# Design review: a helical minibinder against a Uri superfamily endonuclease

Target, the *Salisediminibacterium halotolerans* endonuclease or possibly one domain of it: MEQANSTLYVVWLYVSQEKQITIGKKGTFSFPKGHYLYIGSAKRGLSQRLQRHYRLNKKKRWHIDYFRENASWRHSWVFQEASGECALQKYTADLLKGEYPVPSLGSSDCRCPAHLIKVPEMSKTKGDLLSRFWHENTFT

Starting binder, 66 residues in three helices: QSLEEEFREALRRYLRIHRENPGSEEALESFMEFIFFALVFLAWLERQGNPEKADEISEEVRRIIQ

Predicted starting complex, target first:
């Protein structure tokens, strides 16, 4: 069986104030103000897929579409990698101590908790940690 | 070129911008880019069967974002 390479993508979305959003038939969920990452992949048609995620005027087809129309698009990243979106989701949740506002959103074909992840607030104390890190790790 | 090099470059850029302009839009953008490349590198390390390095990188990133 040949392994096909997929292009992974991450979409950065922002919710400017707490909202209650109905996500298709999954129910209504609370979305705190802040930053969110949506993780996906495409074997073909990446540009069309991302353009569709970006567009607001569309028939809703995926659960992410209900969230998208209530959030501001900040950025997207793409890269060619075979690691898969589940591994990326796992590290996103573990490293960021991220929360899943909608269980199973974007993960119906995998065993991940969800592929939409709320990023916690950035800490003011990060400046102190970065100063220490800078001394130890900034040289090439 | 390599995922490790991309991660290291994104981290250096974030640290510089954050030090120079804390709280700026540029600092936020560079932080999110750094996070993206860290996550990609970690996922790749796991797929390559290198959990010891993945643990090291994870700990490094956690200290940065904590």
């Amino acid at each position: 069986m040949e392994q096909a390479n997929s292009t992974l993508y991450v979409v950065w979305l922002y919710v400017s104030q707490e909202k209650q959003i109905t996500i298709g038939k999954k129910g209504t969920f609370s979305f705190p103000k802040g930053h969110y990452l949506y993780i996906g992949s495409a074997k073909r048609g990446l540009s069309q897929r991302l353009q569709r995620h970006y567009r607001l005027n569309k028939k809703k087809r995926w659960h992410i579409d209900y969230f998208r129309e209530n959030a501001s698009w900040r950025h997207s990243w793409v890269f060619q990698e075979a690691s898969g979106e589940c591994a990326l989701q796992k590290y996103t949740a573990d490293l960021l101590k991220g929360e899943y506002p909608v269980p199973s959103l974007g993960s119906s074909d995998c065993r991940c908790p969800a592929h939409l992840i709320k990023v916690p607030e950035m800490s003011k104390t990060k400046g102190d940690l970065l100063s220490r890190f800078w001394h130890e790790n900034t040289f090439t | 070129q390599s995922l490790e090099e991309e991660f290291r470059e994104a981290l250096r850029r974030y640290l510089r911008i954050h030090r120079e302009n804390p709280g700026s839009e540029e600092a936020l953008e560079s932080f999110m880019e750094f996070i993206f490349f860290a996550l990609v590198f970690l996922a790749w390390l796991e797929r390559q069967g290198n959990p010891e390095k993945a643990d090291e990188i994870s700990e490094e990133v956690r200290r940065i974002i904590q």

The target site is largely hydrophobic. Its strands present V10, W12, H35, L37, R74, H75, W77 and F79. One helical stretch supplies A87, L88, K90, Y91, T92, L95 and L96, another supplies K126, L130, F133 and W134, and loops add A82, S83, V119 and M122. The binder's second helix makes most of the starting contacts, with the first and third helping at the sides.

All structures and binding outcomes here are computational predictions, not measurements. Substitutions are always in the binder, and each design is made from and compared with the baseline, meaning the best design so far.

## Design 1: R63Q and I65V

Both positions lie in the third helix, where R63 has no regular contact with the target and I65 rests against target L96. Predicted affinity is about the same, and the baseline stays.

Q63 only grazes target F133, while V65 brushes L95, L96 and K126. The loosened contact at 65 seems to matter little in this pose.

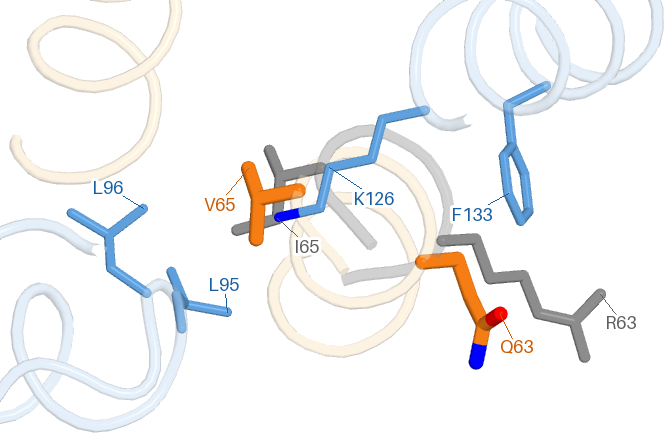
I65V and R63Q with target L95, L96, K126 and F133, showing old side chains in gray, new ones in orange and target residues in blue. Each close-up shows one of several predicted models, with close polar atoms joined by dashes; only those that persist from model to model count as bonds in the text.

## Design 2: L42M

L42, in the second helix, lies against target Y91 and L95. With methionine there, the design performs about as well in silico and is not carried forward.

The pose shifts, and M42 keeps Y91 but loses L95. A flexible hydrophobic side chain of similar size appears to be an adequate stand-in for leucine.

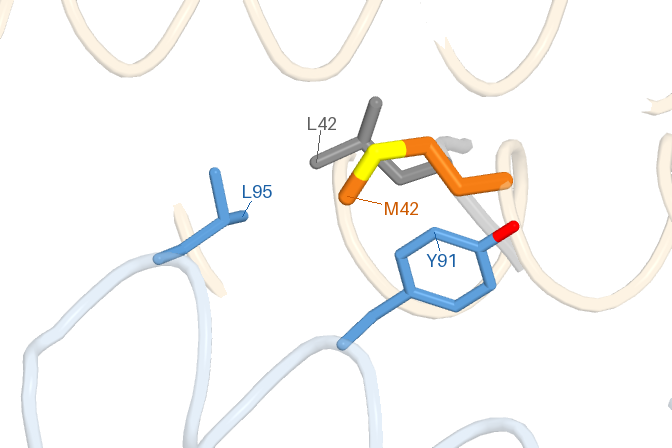
L42M with target Y91 and L95.

## Design 3: M32V, E46S and E60T

In the second helix, M32 reaches target W12, L37 and W77, and E46 leans on Y91. E60, in the third, has no lasting contact. The modelled interface deteriorates, and the substitutions are dropped.

The binder has no reliable placement, so new contacts cannot be read. Short, branched valine may fail to fill the space methionine occupied, though the other two substitutions could also contribute.

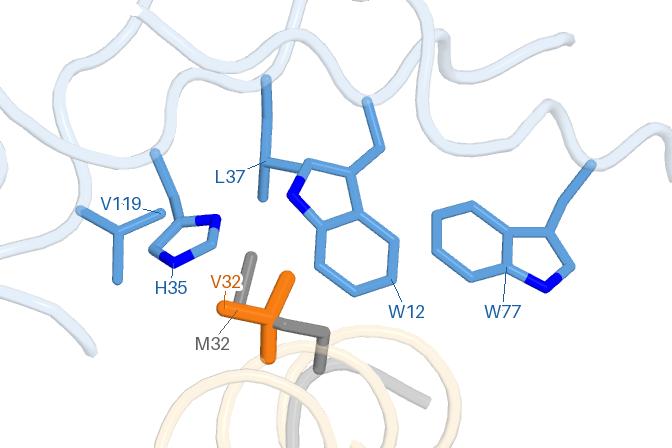
M32V with target W12, H35, L37, W77 and V119.

## Design 4: L15A, F31Y and V40A

First-helix L15 touches target L130, F133 and W134. In the second helix, F31 meets target M122 and K126, and V40 meets F79. Predicted affinity rises sharply, and this design becomes the baseline.

Y31 now lies along target V119, E121 and M122 and hydrogen bonds to the backbone of P120. A40 still reaches F79, whereas A15 has no consistent contact. Binder A27 gains target M122, and binder M32 gains target H35 and V119. Tyrosine's hydroxyl offers a polar anchor that phenylalanine lacks, and the two alanines may let the helices settle more closely, but the credit cannot be divided.

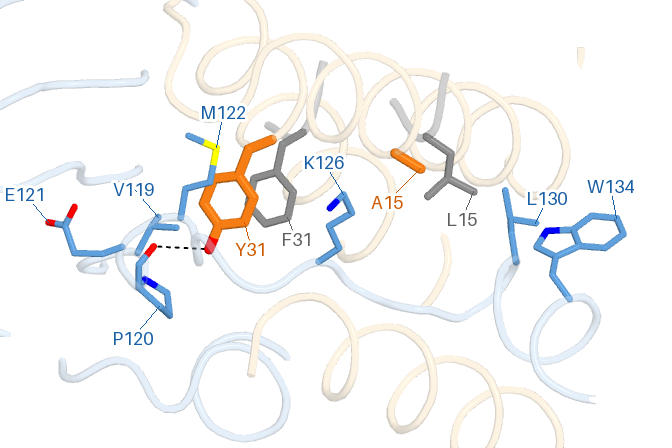
F31Y and L15A with target V119, P120, E121, M122, K126, L130 and W134.

## Design 5: L3D, G23K and R47N

First-helix L3 contacts target F79, and loop residue G23 skims M122. Second-helix R47 lies against target A82 and hydrogen bonds to its backbone. The design underperforms badly in silico and is set aside.

No convincing complex emerges. Aspartate brings charge to a hydrophobic contact, lysine removes glycine's backbone freedom, and asparagine lacks arginine's reach. Any of these could be responsible.

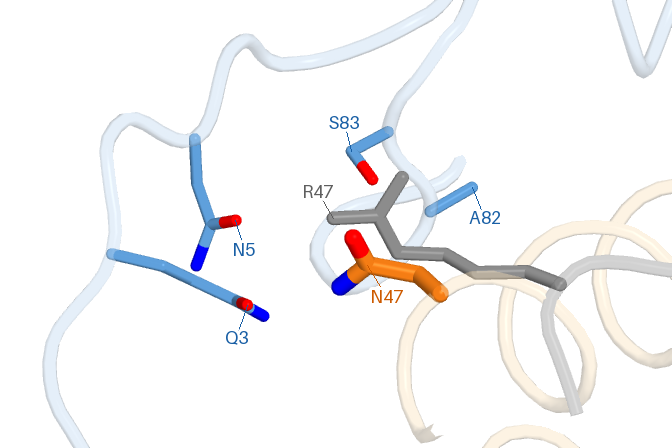
R47N with target Q3, N5, A82 and S83.

## Design 6: Y14F and E29I

Y14, in the first helix, touches target M122, and E29, in the second, touches W12. Predicted affinity is much lower, so the baseline holds.

In a shifted pose, F14 meets target L130, and I29 meets W12 and H75. Binder Y31 picks up target K126 and L130 but loses its hydrogen bond to P120. Binder A27 and L28 also lose target M122 and H35, respectively. The rearrangement may cost more than the new packing returns, though neither substitution is isolated.

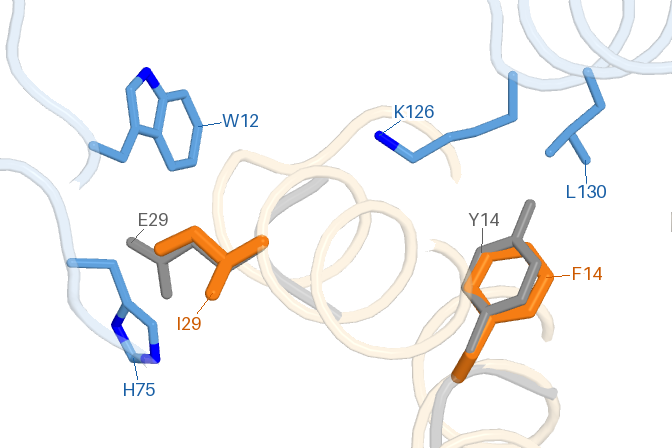
Y14F and E29I with target W12, H75, K126 and L130, the old binder laid onto the new pose.

## Design 7: A27D and F36L

Both are second-helix positions: A27 sits against target M122, and F36 spans V10, W77 and F79. The modelled interface deteriorates markedly, and neither substitution is kept.

D27 makes no stable contact, and L36 holds V10 and W77 but lets go of F79. The binder moves, bringing its F37 onto target F79 and breaking the hydrogen bond from Y31 to P120. A carboxylate is a poor partner for methionine, but the smaller side chain at 36 may be enough to unsettle this pose.

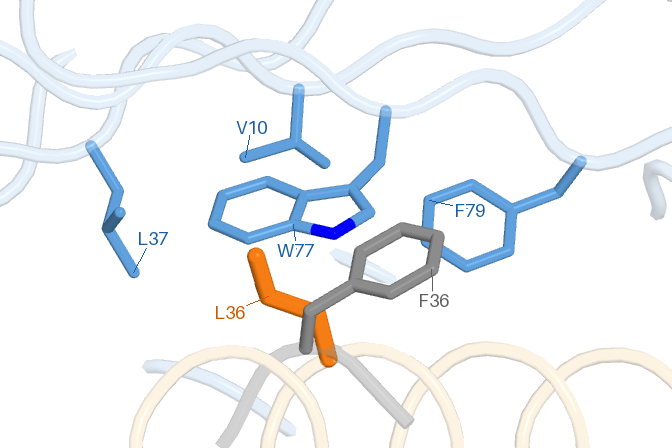
F36L with target V10, L37, W77 and F79.

## Design 8: Y14R, F37Y and Q48E

Binder Y14 contacts target M122, while second-helix F37 and Q48 have no persistent partners on the target. Predicted affinity falls steeply, leaving the baseline in place.

The binder's position is too uncertain to assign contacts. Arginine at 14 may suit the nonpolar M122 poorly, or the other substitutions may disturb the binder itself.

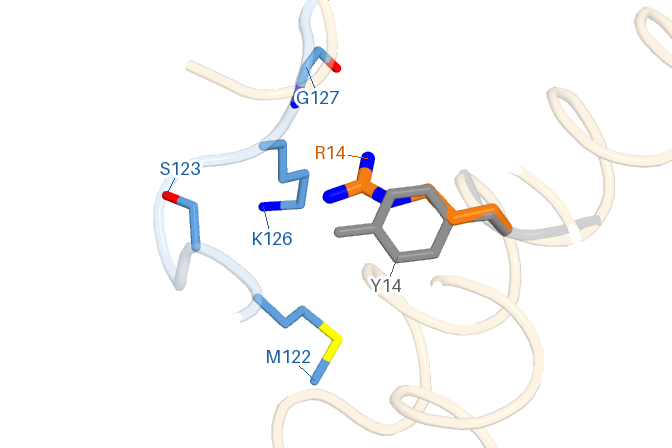
Y14R with target M122, S123, K126 and G127, the variant laid onto the earlier design's pose.

## Design 9: L28E and F36L

Second-helix L28 rests on target W12 and H35, and F36 covers V10, W77 and F79. This pair underperforms by a wide margin in silico and is discarded.

After a shift in pose, E28 touches target M122 and sits near the like charge of E121. L36 contacts target V10, L37 and W77, again missing F79. Charge repulsion and lost hydrophobic packing are plausible costs, but their effect cannot be separated from that of F36L.

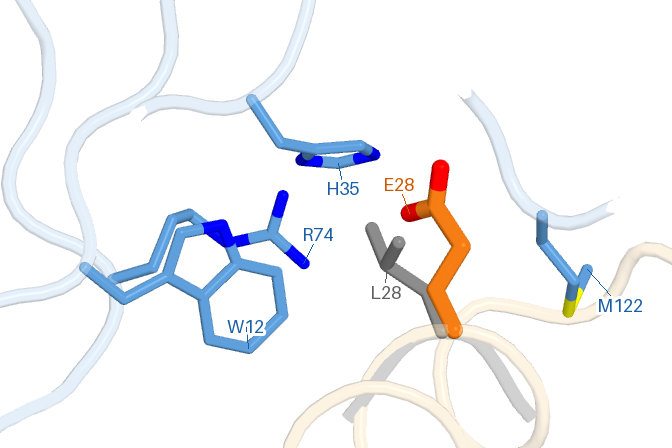
L28E with target W12, H35, R74 and M122.

## Design 10: F36L

Here the only change is to F36, the ring lying across target V10, W77 and F79. Predicted affinity is far lower, and phenylalanine stays.

L36 keeps V10 and W77 as the pose shifts. Binder L11, E33 and F37 gain target F133, W77 and F79, respectively, but the A27–M122 and L28–H35 contacts disappear along with the Y31–P120 hydrogen bond. On this baseline, the ring seems to help hold the helix in register. F36L alone could therefore account for the losses in designs 7 and 9.

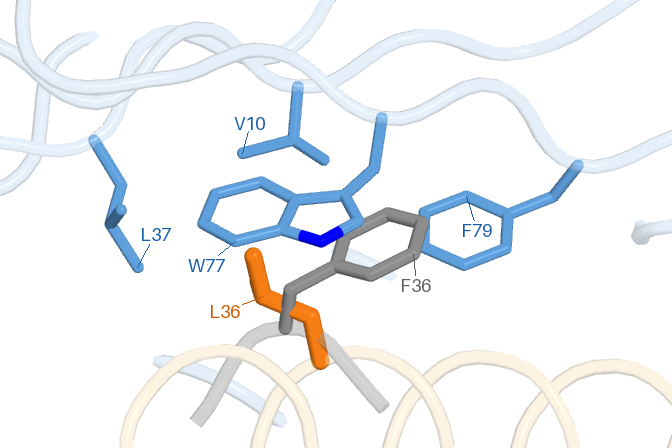
F36L with target V10, L37, W77 and F79.

## Design 11: A43L and R47Y

Late in the second helix, A43 fits against target A87 and L88, and R47 hydrogen bonds to the backbone of A82. The modelled interface deteriorates greatly, so the baseline is retained.

L43 adds target F79 and Y91, while Y47 touches A82 without the hydrogen bond. The pose changes, and binder E29 gains a salt bridge to target R74, but binder A27, Y31 and M32 all lose interactions. Extra bulk at one end of the helix may lever the other end out of place.

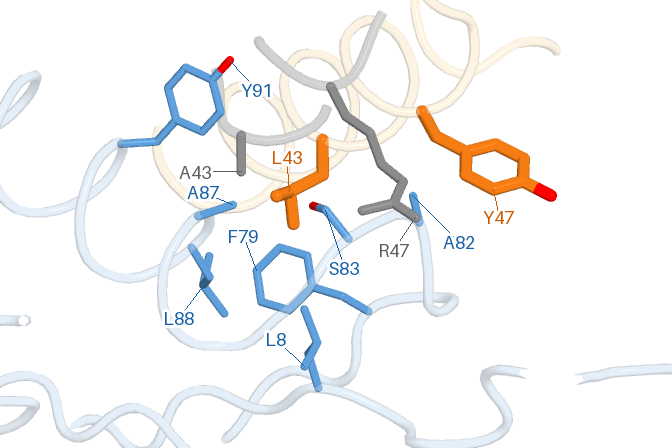
A43L and R47Y with target L8, F79, A82, S83, A87, L88 and Y91.

## Design 12: E25F

E25, early in the second helix, forms a salt bridge with target R74. With phenylalanine in its place, predicted affinity falls a long way, and the substitution is not kept.

No dependable bound arrangement is found. This single change suggests that the charge pair helps position the binder and that an aromatic ring cannot replace it.

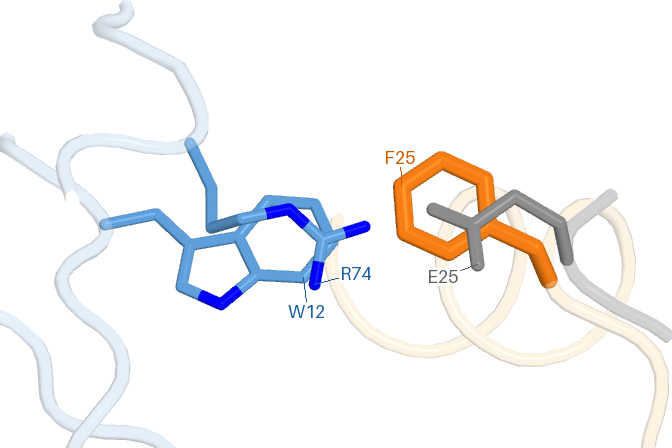
E25F with target W12 and R74, the variant laid onto the earlier design's pose.

## Design 13: F37R, A54D and I65V

Binder F37 has no regular target contact. In the third helix, A54 just reaches target Y91, and I65 now lies against P120. The design underperforms heavily in silico and goes no further.

Its docking is uncertain. I65V was tolerated in design 1, though on a different baseline, so suspicion leans toward the two new charges, which may disrupt the binder's own packing.

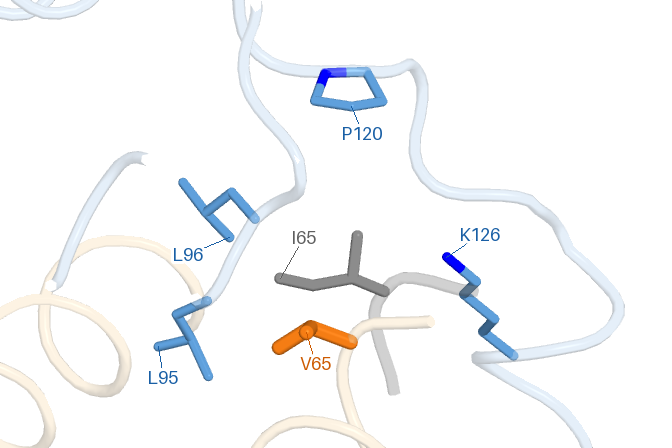
I65V with target L95, L96, P120 and K126.

## Design 14: A27F

The methyl group of binder A27 sits against target M122. Predicted affinity is much lower with phenylalanine, so alanine remains.

The binder finds no well-defined position. Phenylalanine is chemically compatible with methionine, which makes size the likelier problem: there may be too little room for a ring.

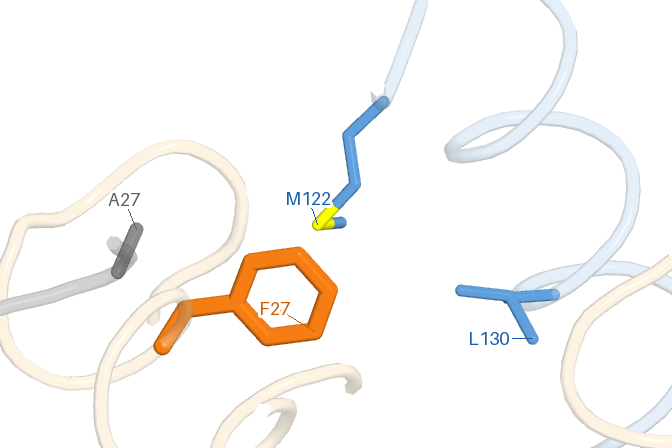
A27F with target M122 and L130.

## Design 15: L42W and R47M

Binder L42 contacts target Y91 and L95, and R47 is hydrogen bonded to the A82 backbone. The modelled interface deteriorates substantially, and the baseline stands.

In the altered pose, W42 meets target L88 and Y91, and M47 touches A82 with no hydrogen bond. Binder S58 gains a hydrogen bond to target Y91, but the same A27, Y31 and M32 interactions vanish as in design 11. Both designs add bulk and remove R47, so either feature may be the cause.

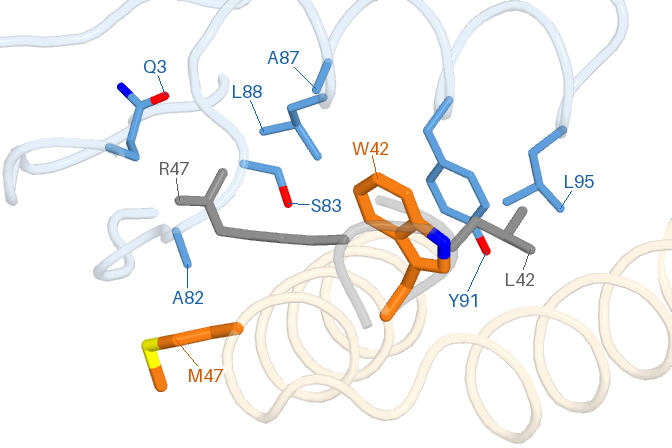
L42W and R47M with target Q3, A82, S83, A87, L88, Y91 and L95.

## Design 16: E29I and L39A

Binder E29 touches target W12, and L39, midway along the second helix, presses against L88, Y91 and T92. The design outperforms the baseline in silico and replaces it.

The pose shifts, with I29 on target H75 and W77 and A39 on Y91 and T92. Binder Y31 gains target L96, and E33 hydrogen bonds to W77. Binder Y14 and A27 lose target M122, and L28 loses H35. E29I was also part of the loss in design 6, so the smaller residue at 39 may be what permits a better fit, although the pair could act together.

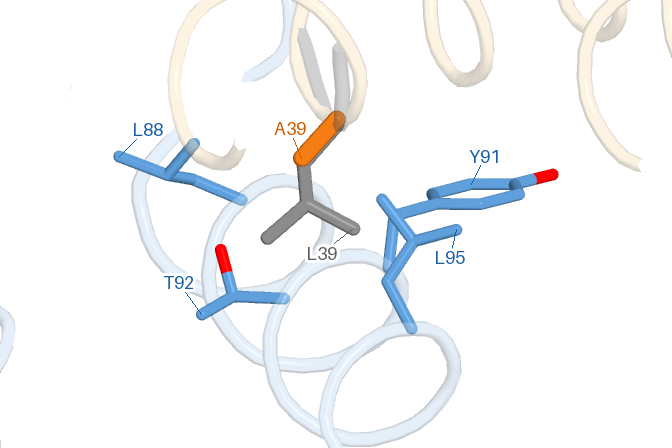
L39A with target L88, Y91, T92 and L95, the old binder laid onto the new pose.

## Design 17: L42M

On the new baseline, L42 still lies against target Y91 and L95. Predicted affinity is essentially unchanged, and leucine is kept.

M42 preserves both contacts despite a shift in pose. Together with design 2, this suggests that either medium-sized hydrophobic side chain serves here.

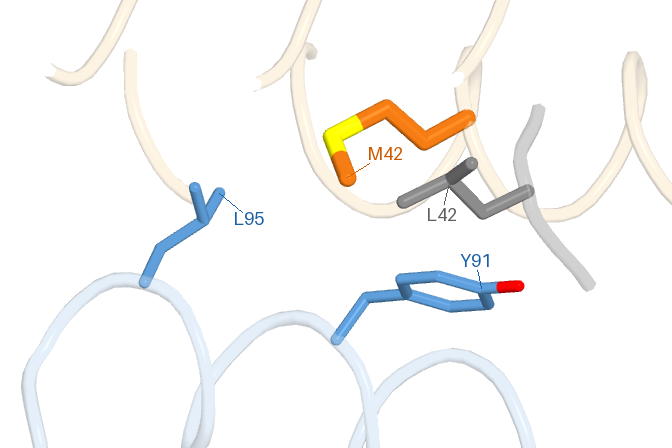
L42M with target Y91 and L95.

## Design 18: A39V

Binder A39 nestles against target Y91 and T92. With valine, predicted affinity falls sharply, so the baseline keeps alanine.

V39 adds target L88, and binder E46 gains a salt bridge to K90 and a hydrogen bond to Y91. However, the binder shifts, and its F36, F37 and L42 lose target T92, F79 and L95, respectively. Valine branches close to the backbone and probably props the helix away from the surface, consistent with the gain when leucine was trimmed in design 16.

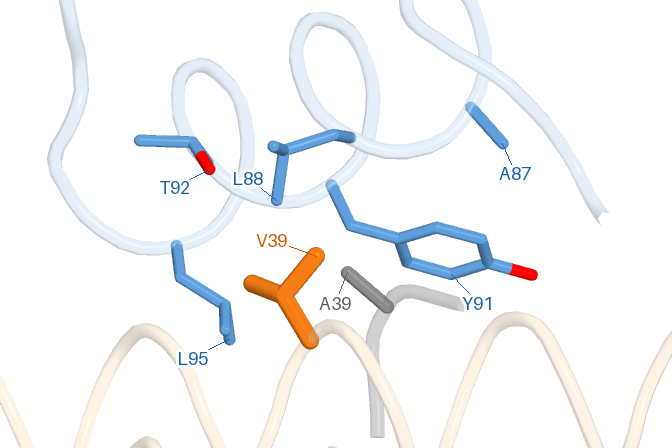
A39V with target A87, L88, Y91, T92 and L95.

## Design 19: F36L

Binder F36 now touches target V10, L37, W77, F79 and T92. The modelled interface improves, and the substitution is carried forward.

L36 holds V10, W77 and, this time, F79. Binder M32 gains target W12 and V119, and A40 gains F79, while I29 loses H75 and R47 loses a hydrogen bond to S83. The same substitution was costly in design 10, before E29I and L39A. With alanine at 39, the helix may sit close enough for leucine to fill a space that previously needed a ring.

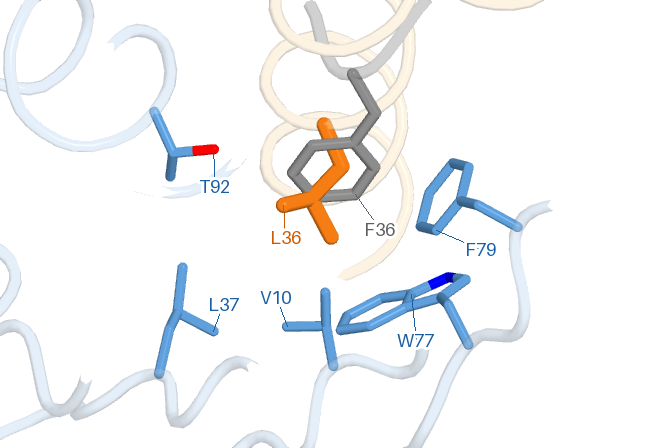
F36L with target V10, L37, W77, F79 and T92.

## The final design

Design 19 is the best overall, carrying L15A, E29I, F31Y, F36L, L39A and V40A. It far outperforms the starting binder in silico, and its interface is predicted with confidence.

Final binder: QSLEEEFREALRRYARIHRENPGSEEALISYMEFILFAAAFLAWLERQGNPEKADEISEEVRRIIQ

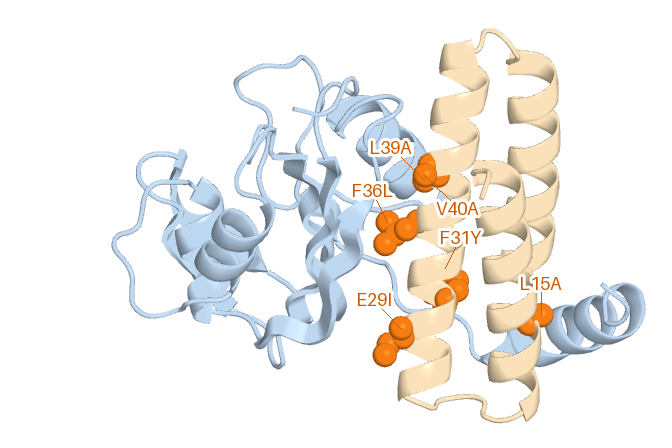
The whole final complex, with the target in pale blue, the binder in pale orange and side chains that differ from the start as orange spheres.

## What this target wants from a binder

The predictions favor a closely seated second helix with a hydrophobic face. Binder L28, I29, M32 and L36 cover the strand surface around target W12, W77 and F79. Y31 lies against target L96 and M122, its earlier hydrogen bond to P120 absent from the final model. Binder I35 and leucine or methionine at 42 meet target L95. The flanking helices add hydrophobic cover around target L130, F133 and W134.

Small side chains are favored between the larger ones. The single-substitution evidence supports alanine at 39 and, on an earlier baseline, at 27. Support for alanine at 15, 40 and 43 comes only from combined changes. Position 36 depends on its surroundings: phenylalanine is preferred alongside E29 and L39, and leucine alongside I29 and A39.

At the edges, the models favor keeping the salt bridge from binder E25 to target R74. The final design also pairs E46 with target K90 and hydrogen bonds E33 to W77 and R47 to the A82 backbone. Every replacement of R47 accompanies a predicted loss, although none is tested alone.

The predictions argue against bulk at the tight positions and, less directly, against new charges on the hydrophobic face. An added contact is of little use if it displaces the rest of the helix, and a substitution is worth trying again once its neighbours have changed.